The target is coatomer subunit zeta from Cryptosporidium.

Target sequence: MFDSIVGCILLDTDGNRIASRYYGNLENIGLADHAAQRQFEDQLHSKGQKLSGKTEAEALFVGEMLCLVRFAGDFSIYIVSSPSENELILFDVLNCIYNSLSIIIPGQLSKKGLFESLDTVHLIFDEVTDSSGILFETEAGAVCQRAQMQGSKALENTAFNQAFASAKENIMRGFL

Starting binder: MRRRDGGLSGEERRERRIYNLKRIPRIMKRIRDTLLFNYGMSEEEAEEILKIYYKRLAKILLGV

A model of the two together, with the target as the first chain:
């Protein structure tokens, strides 16, 4: 038996995605494509909004998925996990993400601030769990430090800079 | 954990740079998909915003 995070999702008050990261074998749970994720996020929003008067994180189920929601003004945070549970771990994950965002994103946490810092939001997601949804870190200070780690201490030389420039060119050409 | 005292080996530094190079396009894809599919931006509208995120990610993860 092995519990894992399935998704970390930020939605606005209308249920539109601000940012999301899904983990694990999404094909097996029917969340592999954009349309399936949108439908799932609509269900999260629909059920989550019934809890919008609460100031603390609340638990709910969407299908068989255990979910926690926390409201933060003009957006909400959802943590989605496999049905085998442990809500206490999920509360730790949700609080870690909320606190990390509050520390790193300048000003009051809002949809606008998140949108302007989506790069930072996704770096935070990457530090909390691995690609399989296995928990790495629940301390916001440690997450923030790792999310902002600098490549300036990496070895710099001509060969590496040339490889980076080549990869950058391929990345830009690969996106249409 | 004894190696974290600023003593990353040359091999460990190279592996971290390769890892960071690989994850930049993954993060960029997540952001791009949100802008195009969830916010309805055209590719032209998204291009300037994506350049900003890319420059920030490159600065943070690669030191450029």
């Amino acid at each position: 038996m092995f519990d894992s995070i399935v998704g970390c999702i930020l939605l606005d008050t209308d249920g539109n995605r601000i940012a999301s990261r899904y983990y694990g074998n999404l094909e097996n749970i029917g969340l592999a494509d954009h349309a399936a994720q949108r439908q799932f996020e609509d269900q999260l929003h629909s059920k989550g909004q019934k809890l919008s008067g609460k100031t603390e994180a609340e638990a709910l189920f969407v299908g068989e998925m255990l979910c926690l929601v926390r409201f933060a003004g003009d957006f909400s945070i959802y943590i989605v996990s496999s049905p085998s549970e442990n809500e206490l771990i999920l509360f730790d994950v949700l609080n870690c993400i909320y606190n990390s965002l509050s520390i790193i994103i300048p000003g009051q946490l809002s949809k606008k601030g998140l949108f302007e810092s989506l790069d930072t939001v996704h770096l935070i997601f990457d530090e909390v769990t691995d690609s399989s949804g296995i928990l790495f870190e629940t301390e916001a200070g440690a997450v923030c430090q790792r999310a902002q780690m600098q490549g300036s201490k990496a070895l710099e030389n001509t060969a590496f800079n040339q490889a980076f420039a080549s990869a950058k060119e391929n990345i830009m050409r690969g996106f249409l | 954990m004894r190696r974290r005292d600023g003593g990353l080996s040359g091999e460990e530094r190279r592996e971290r740079r390769i890892y960071n190079l690989k994850r930049i396009p993954r993060i960029m894809k997540r952001i791009r998909d949100t802008l195009l599919f969830n916010y309805g931006m055209s590719e032209e509208e998204a291009e300037e915003i994506l350049k900003i995120y890319y420059k920030r990610l490159a600065k943070i993860l690669l030191g450029v």

All structures and outcomes here are computed rather than measured, with each effect judged by comparing predicted interfaces.

## Round 1

Problem: How does the binder fare with R23K/R30H/L35M/R56K?

Solution: It ranks worse, so the starting design remains the baseline. Binder positions 23 and 30 lose their salt bridges to target D126, although binder R26 gains one as the pose shifts. M35 leaves target F115, while K56 still pairs with target D119. The lost contacts may share the blame.

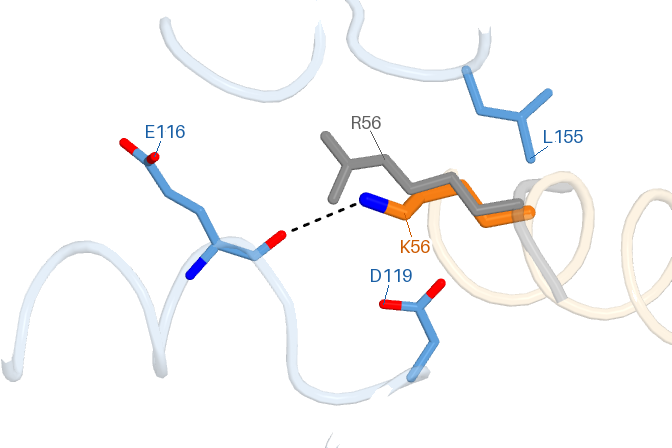
R56K near target E116, D119 and L155, with the old side chain gray, the new one orange and target residues blue. These views use one predicted model apiece and draw its polar contacts as dashes; the text follows the consensus of the predictions, so the two can differ.

## Round 2

Problem: What follows from L35Y/Y39W in the binder's first helix?

Solution: The pair is predicted to be harmless, but is not kept. Both positions still touch target F115. Y35 adds target L118, and W39 reaches target N16, R17 and K111. Broader aromatic contact brings no evident gain.

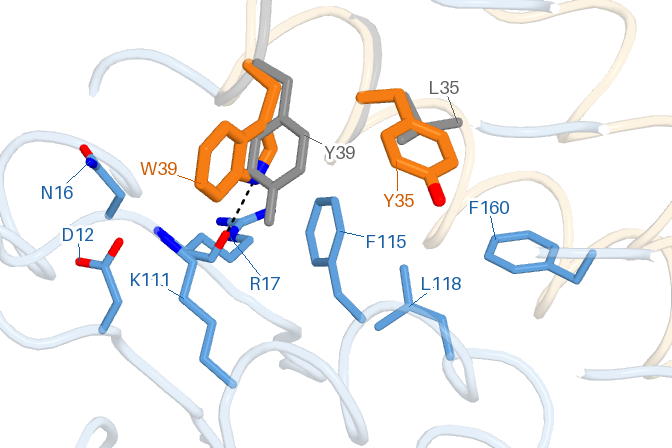
L35Y/Y39W with target N16, R17, K111, F115 and L118.

## Round 3

Problem: Does R17W/K29S in the same helix alter the ranking?

Solution: The ranking barely moves, and the baseline stays. The pose shifts, but neither position holds a lasting target contact before or after, which may explain the indifference.

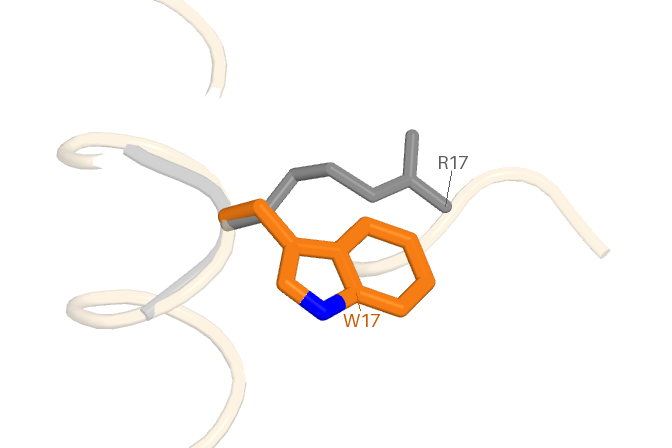
R17W, with no target residue close enough to draw.

## Round 4

Problem: What does R30K/Y53R, one change in each binder helix, do?

Solution: Predicted affinity decreases. K30 keeps target H122 as a neighbor but loses the hydrogen bond to it and the salt bridge to target D126. R53 gains a salt bridge to target D119 while giving up tyrosine's contacts with target L118 and the F115 backbone. The new charge pair may be a poor trade for ring packing.

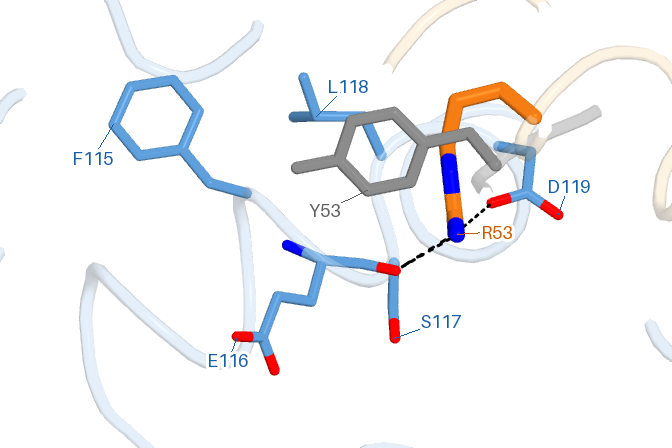
Y53R beside target F115, E116, L118 and D119.

## Round 5

Problem: How does R16M/F37Y compare with the baseline?

Solution: It ranks about level and is set aside. Binder position 16 still has no regular partner, and either ring at 37 rests against target H34.

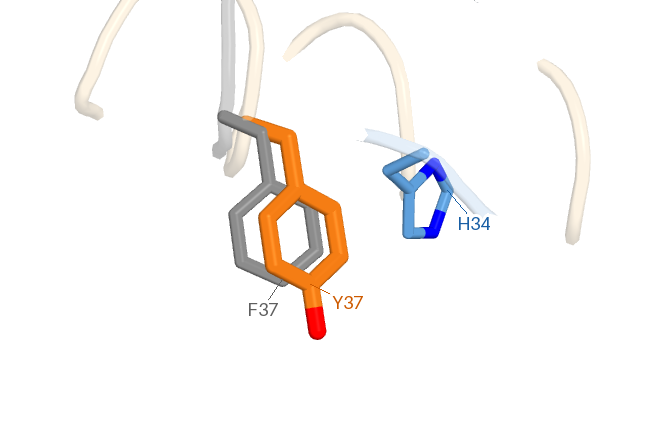
F37Y next to target H34.

## Round 6

Problem: What happens with Y53R/A58H/L62R/V64H, toward the binder's C terminus?

Solution: The set is strongly disfavored by the calculation, and no reliable binding arrangement emerges. Only Y53 had consistent target contacts. Losing its ring may matter, and the other three changes might disturb the binder's own fold.

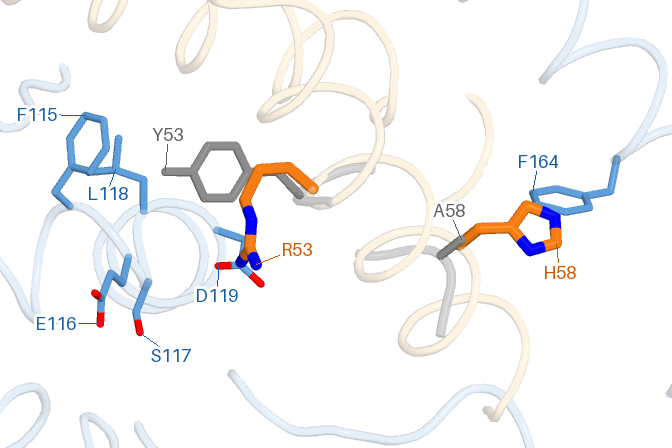
Y53R/A58H laid onto the baseline pose, near target F115, L118 and D119.

## Round 7

Problem: What is the effect of R30Y/N38S in the first helix?

Solution: The pair is predicted to be helpful and becomes the baseline. Y30 still lies against target R21 and H122, but without arginine's positive charge beside R21. As the pose shifts, binder R26 takes over the salt bridge to target D126, though it too approaches R21. S38 adds a hydrogen bond to the target R17 backbone. Either change could account for the gain.

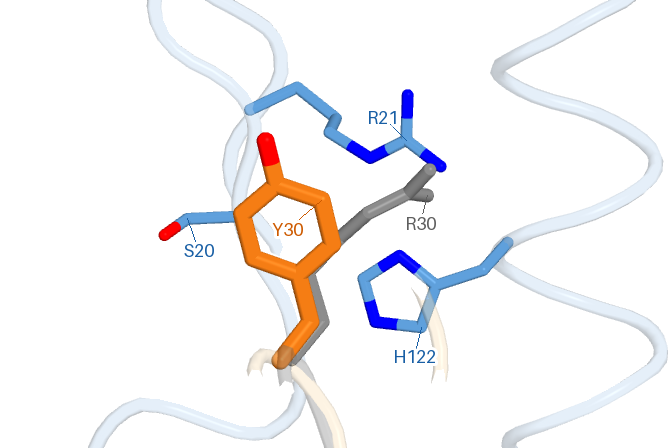
R30Y with target S20, R21 and H122.

## Round 8

Problem: How does this baseline respond to T34W/F37Y?

Solution: Predicted affinity decreases sharply. W34 extends beyond target I18 to F115, L118 and F164, while Y37 finds no stable partner. Binder L35 loses target F115, and binder S38 loses its hydrogen bond, suggesting that the bulky tryptophan displaces its neighbors.

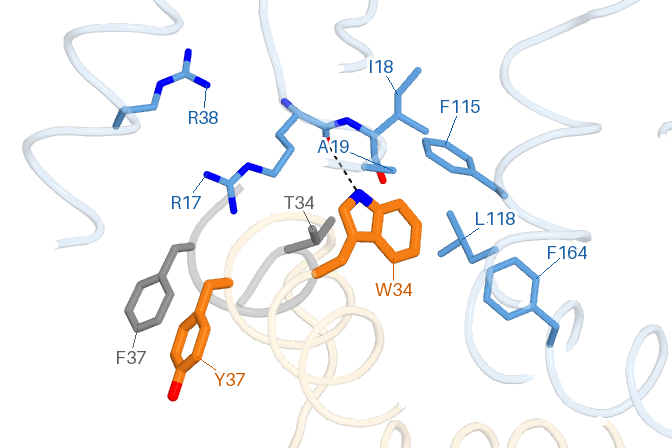
T34W/F37Y among target R17, I18, R38, F115, L118 and F164.

## Round 9

Problem: Where does D33E/T34V/K55R/I60T, spanning both helices, rank?

Solution: It ranks better, and all four changes carry forward. V34, similar in size to threonine, gives up a hydrogen bond to the target backbone but nestles against target R17 and I18. Position 60 moves from target L123 to Q150, a plausible partner for polar threonine. E33 and R55 only graze the target. No single change can be credited.

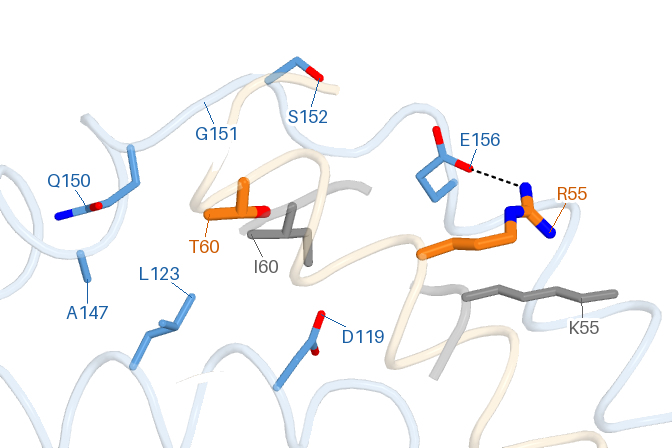
K55R/I60T near target L123, Q150 and E156.

## Round 10

Problem: What does the calculation make of N20D/V34L/E45M/R56Y?

Solution: The variant ranks far worse. In the second helix, Y56 turns to target L155 and N157, abandoning arginine's salt bridge to target D119 and hydrogen bond to the E116 backbone. The pose shifts, and binder R23 loses target D126. L34 keeps valine's partners, and new contacts from D20 and M45 apparently cannot compensate.

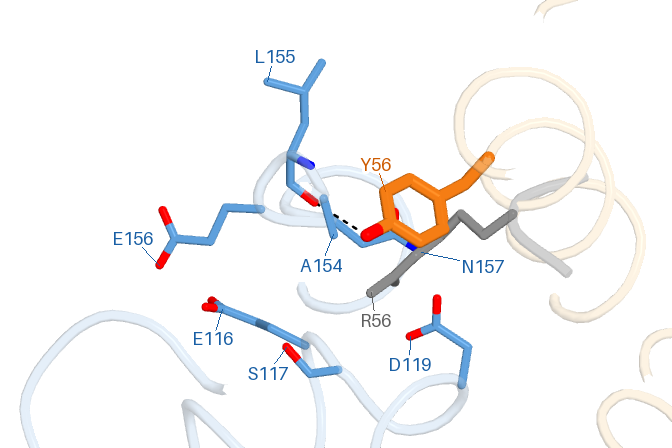
R56Y with target E116, D119, L155 and N157.

## Round 11

Problem: How does L35F/E45I, one change per helix, fare?

Solution: It is predicted to be harmful. F35 keeps target F115 and adds L118 and F164, while I45 meets target A167 where glutamate only brushed N170. These contacts do not explain the decline.

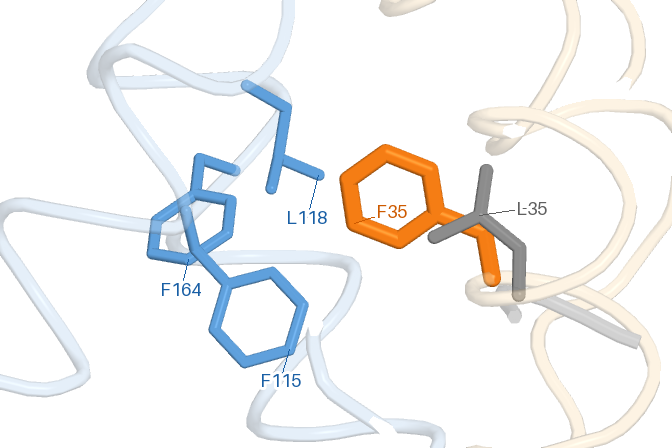
L35F beside target F115, L118 and F164.

## Round 12

Problem: What results from R16Q/K59R?

Solution: Predicted affinity increases, giving a new baseline. Q16 drops a faint contact with target Q150, and R59, in the second helix, exchanges a salt bridge to target E156 for packing against Q150. Binder Y39 gains target K111 and A167, and binder M41 gains target A163, so the benefit may be indirect.

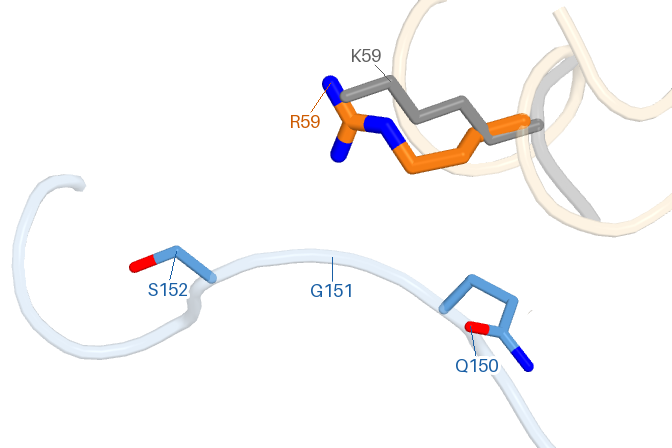
K59R near target Q150, G151 and S152.

## Round 13

Problem: How does Y19F/I49G/I52A/R56L compare?

Solution: It ranks far worse and cannot be placed on the target with confidence. Binder Y19 was peripheral, but I49, I52 and R56 all leaned on target F160, and R56 paired with target D119 and E156. Trimming them probably strips this helix face, and glycine may also destabilize the helix.

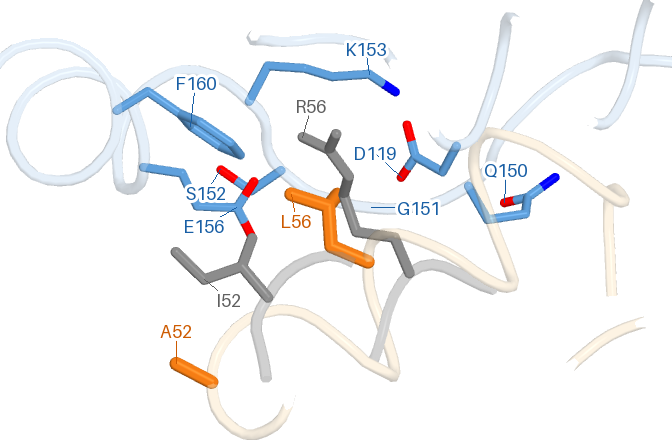
I52A/R56L laid onto the baseline pose, near target D119, E156 and F160.

## Round 14

Problem: Does M1P/I49F move the prediction?

Solution: Predicted affinity is essentially unchanged, and the baseline stands. Binder position 1 remains unengaged. F49 keeps target F160 and A163 and swaps A159 for F115 and F164, but binder Y39 and M41 lose contacts, perhaps cancelling any gain.

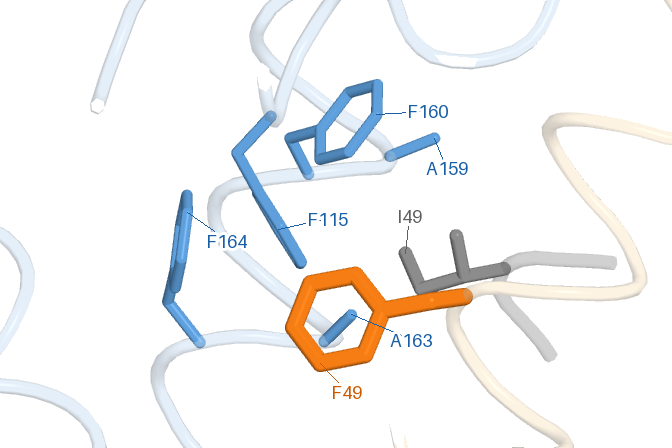
I49F among target F115, A159, F160, A163 and F164.

## Round 15

Problem: What about I49F/G63N?

Solution: This pair is predicted to be harmless and is not adopted. Position 63, in the binder's tail, has no persistent target partner either way. F49 finds the same aromatic cluster, again with losses at binder Y39 and M41, hinting that they compete for one surface.

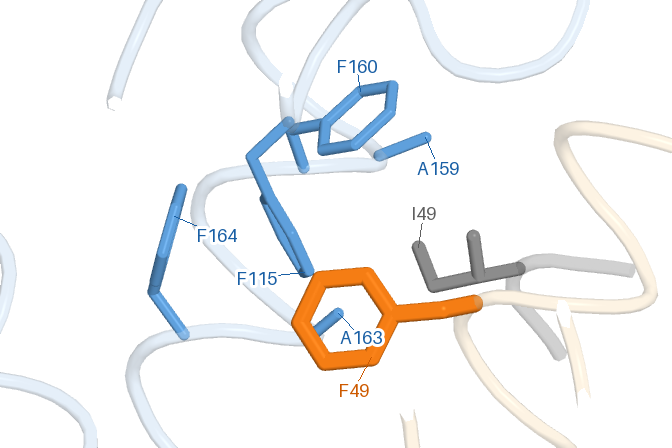
I49F with target F115, F160, A163 and F164.

## Round 16

Problem: What is the outcome of I31V/R56G?

Solution: The calculation strongly disfavors it. V31 retains target L118 but no longer reaches D119. G56 forfeits the salt bridges to target D119 and E156 and the hydrogen bond to E116, and the pose shifts. Losing arginine is the likelier cause, though it is not isolated.

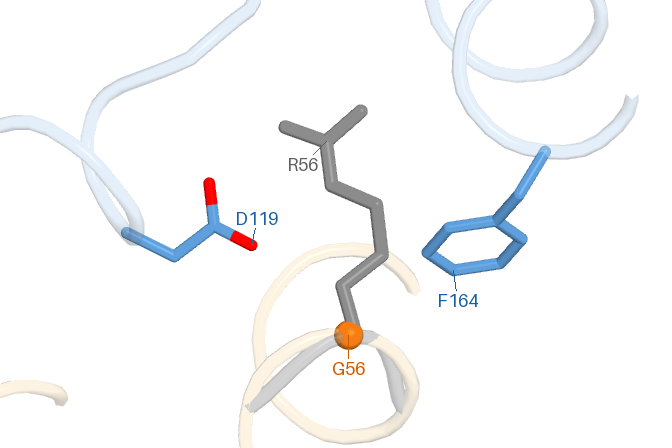
R56G near target D119 and F164.

## Round 17

Problem: How does I31M/E45L/Y53F/L61P rank?

Solution: It ranks far worse. M31 keeps isoleucine's partners, and L45 remains marginal. F53 preserves the ring packing but lacks the hydroxyl that bonded to the target F115 backbone. P61 leaves target L123 and may distort the helix end; the pose shifts, and binder I52 and R56 lose contacts with target E156.

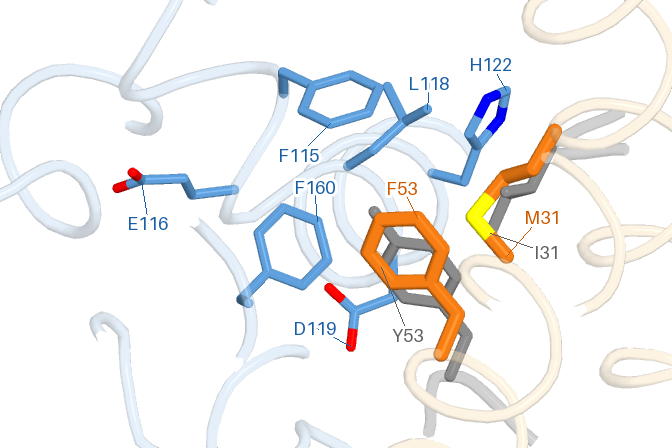
I31M/Y53F with target F115, L118, D119 and F160.

## What the target wants

The best design comes from round 12, carries R16Q/R30Y/D33E/T34V/N38S/K55R/K59R/I60T, and ranks far better than the start, with a confidently predicted interface.

Final binder: MRRRDGGLSGEERREQRIYNLKRIPRIMKYIREVLLFSYGMSEEEAEEILKIYYRRLARTLLGV

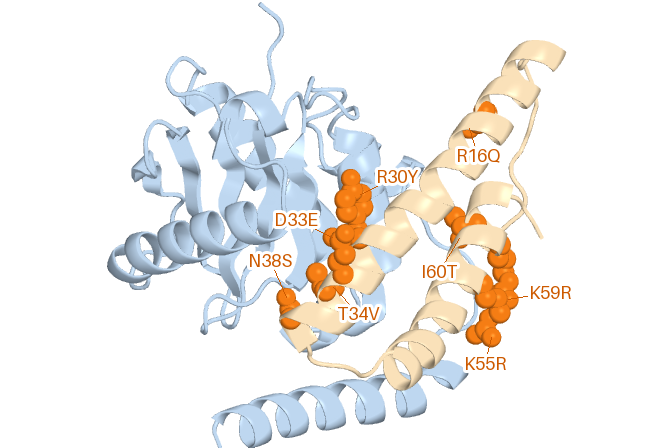
The final complex, with the target pale blue, the binder pale orange and side chains that differ from the start as orange spheres.

Every round combines changes, so preferences at single positions are inferences. On the binder's second helix, the predictions favor R56, whose charge suits target D119 and E156, and Y53, which both covers target L118 and bonds to the F115 backbone. They also favor substantial nonpolar side chains at 49 and 52 against target F160, with leucines at 57 and 61 meeting target L123.

On the first helix, they favor R23 opposite target D126, uncharged Y30 beside target R21 and H122, and compact V34 and S38 along target R17. Binder I31, L35 and Y39 cover the nonpolar patch around target F115 and L118.

The predictions argue against replacing binder R56 or Y53, enlarging position 34, or putting glycine or proline in the second helix. Extra contacts alone are a poor guide, since larger rings at 35, 39 and 49 touch more of the target without raising predicted affinity.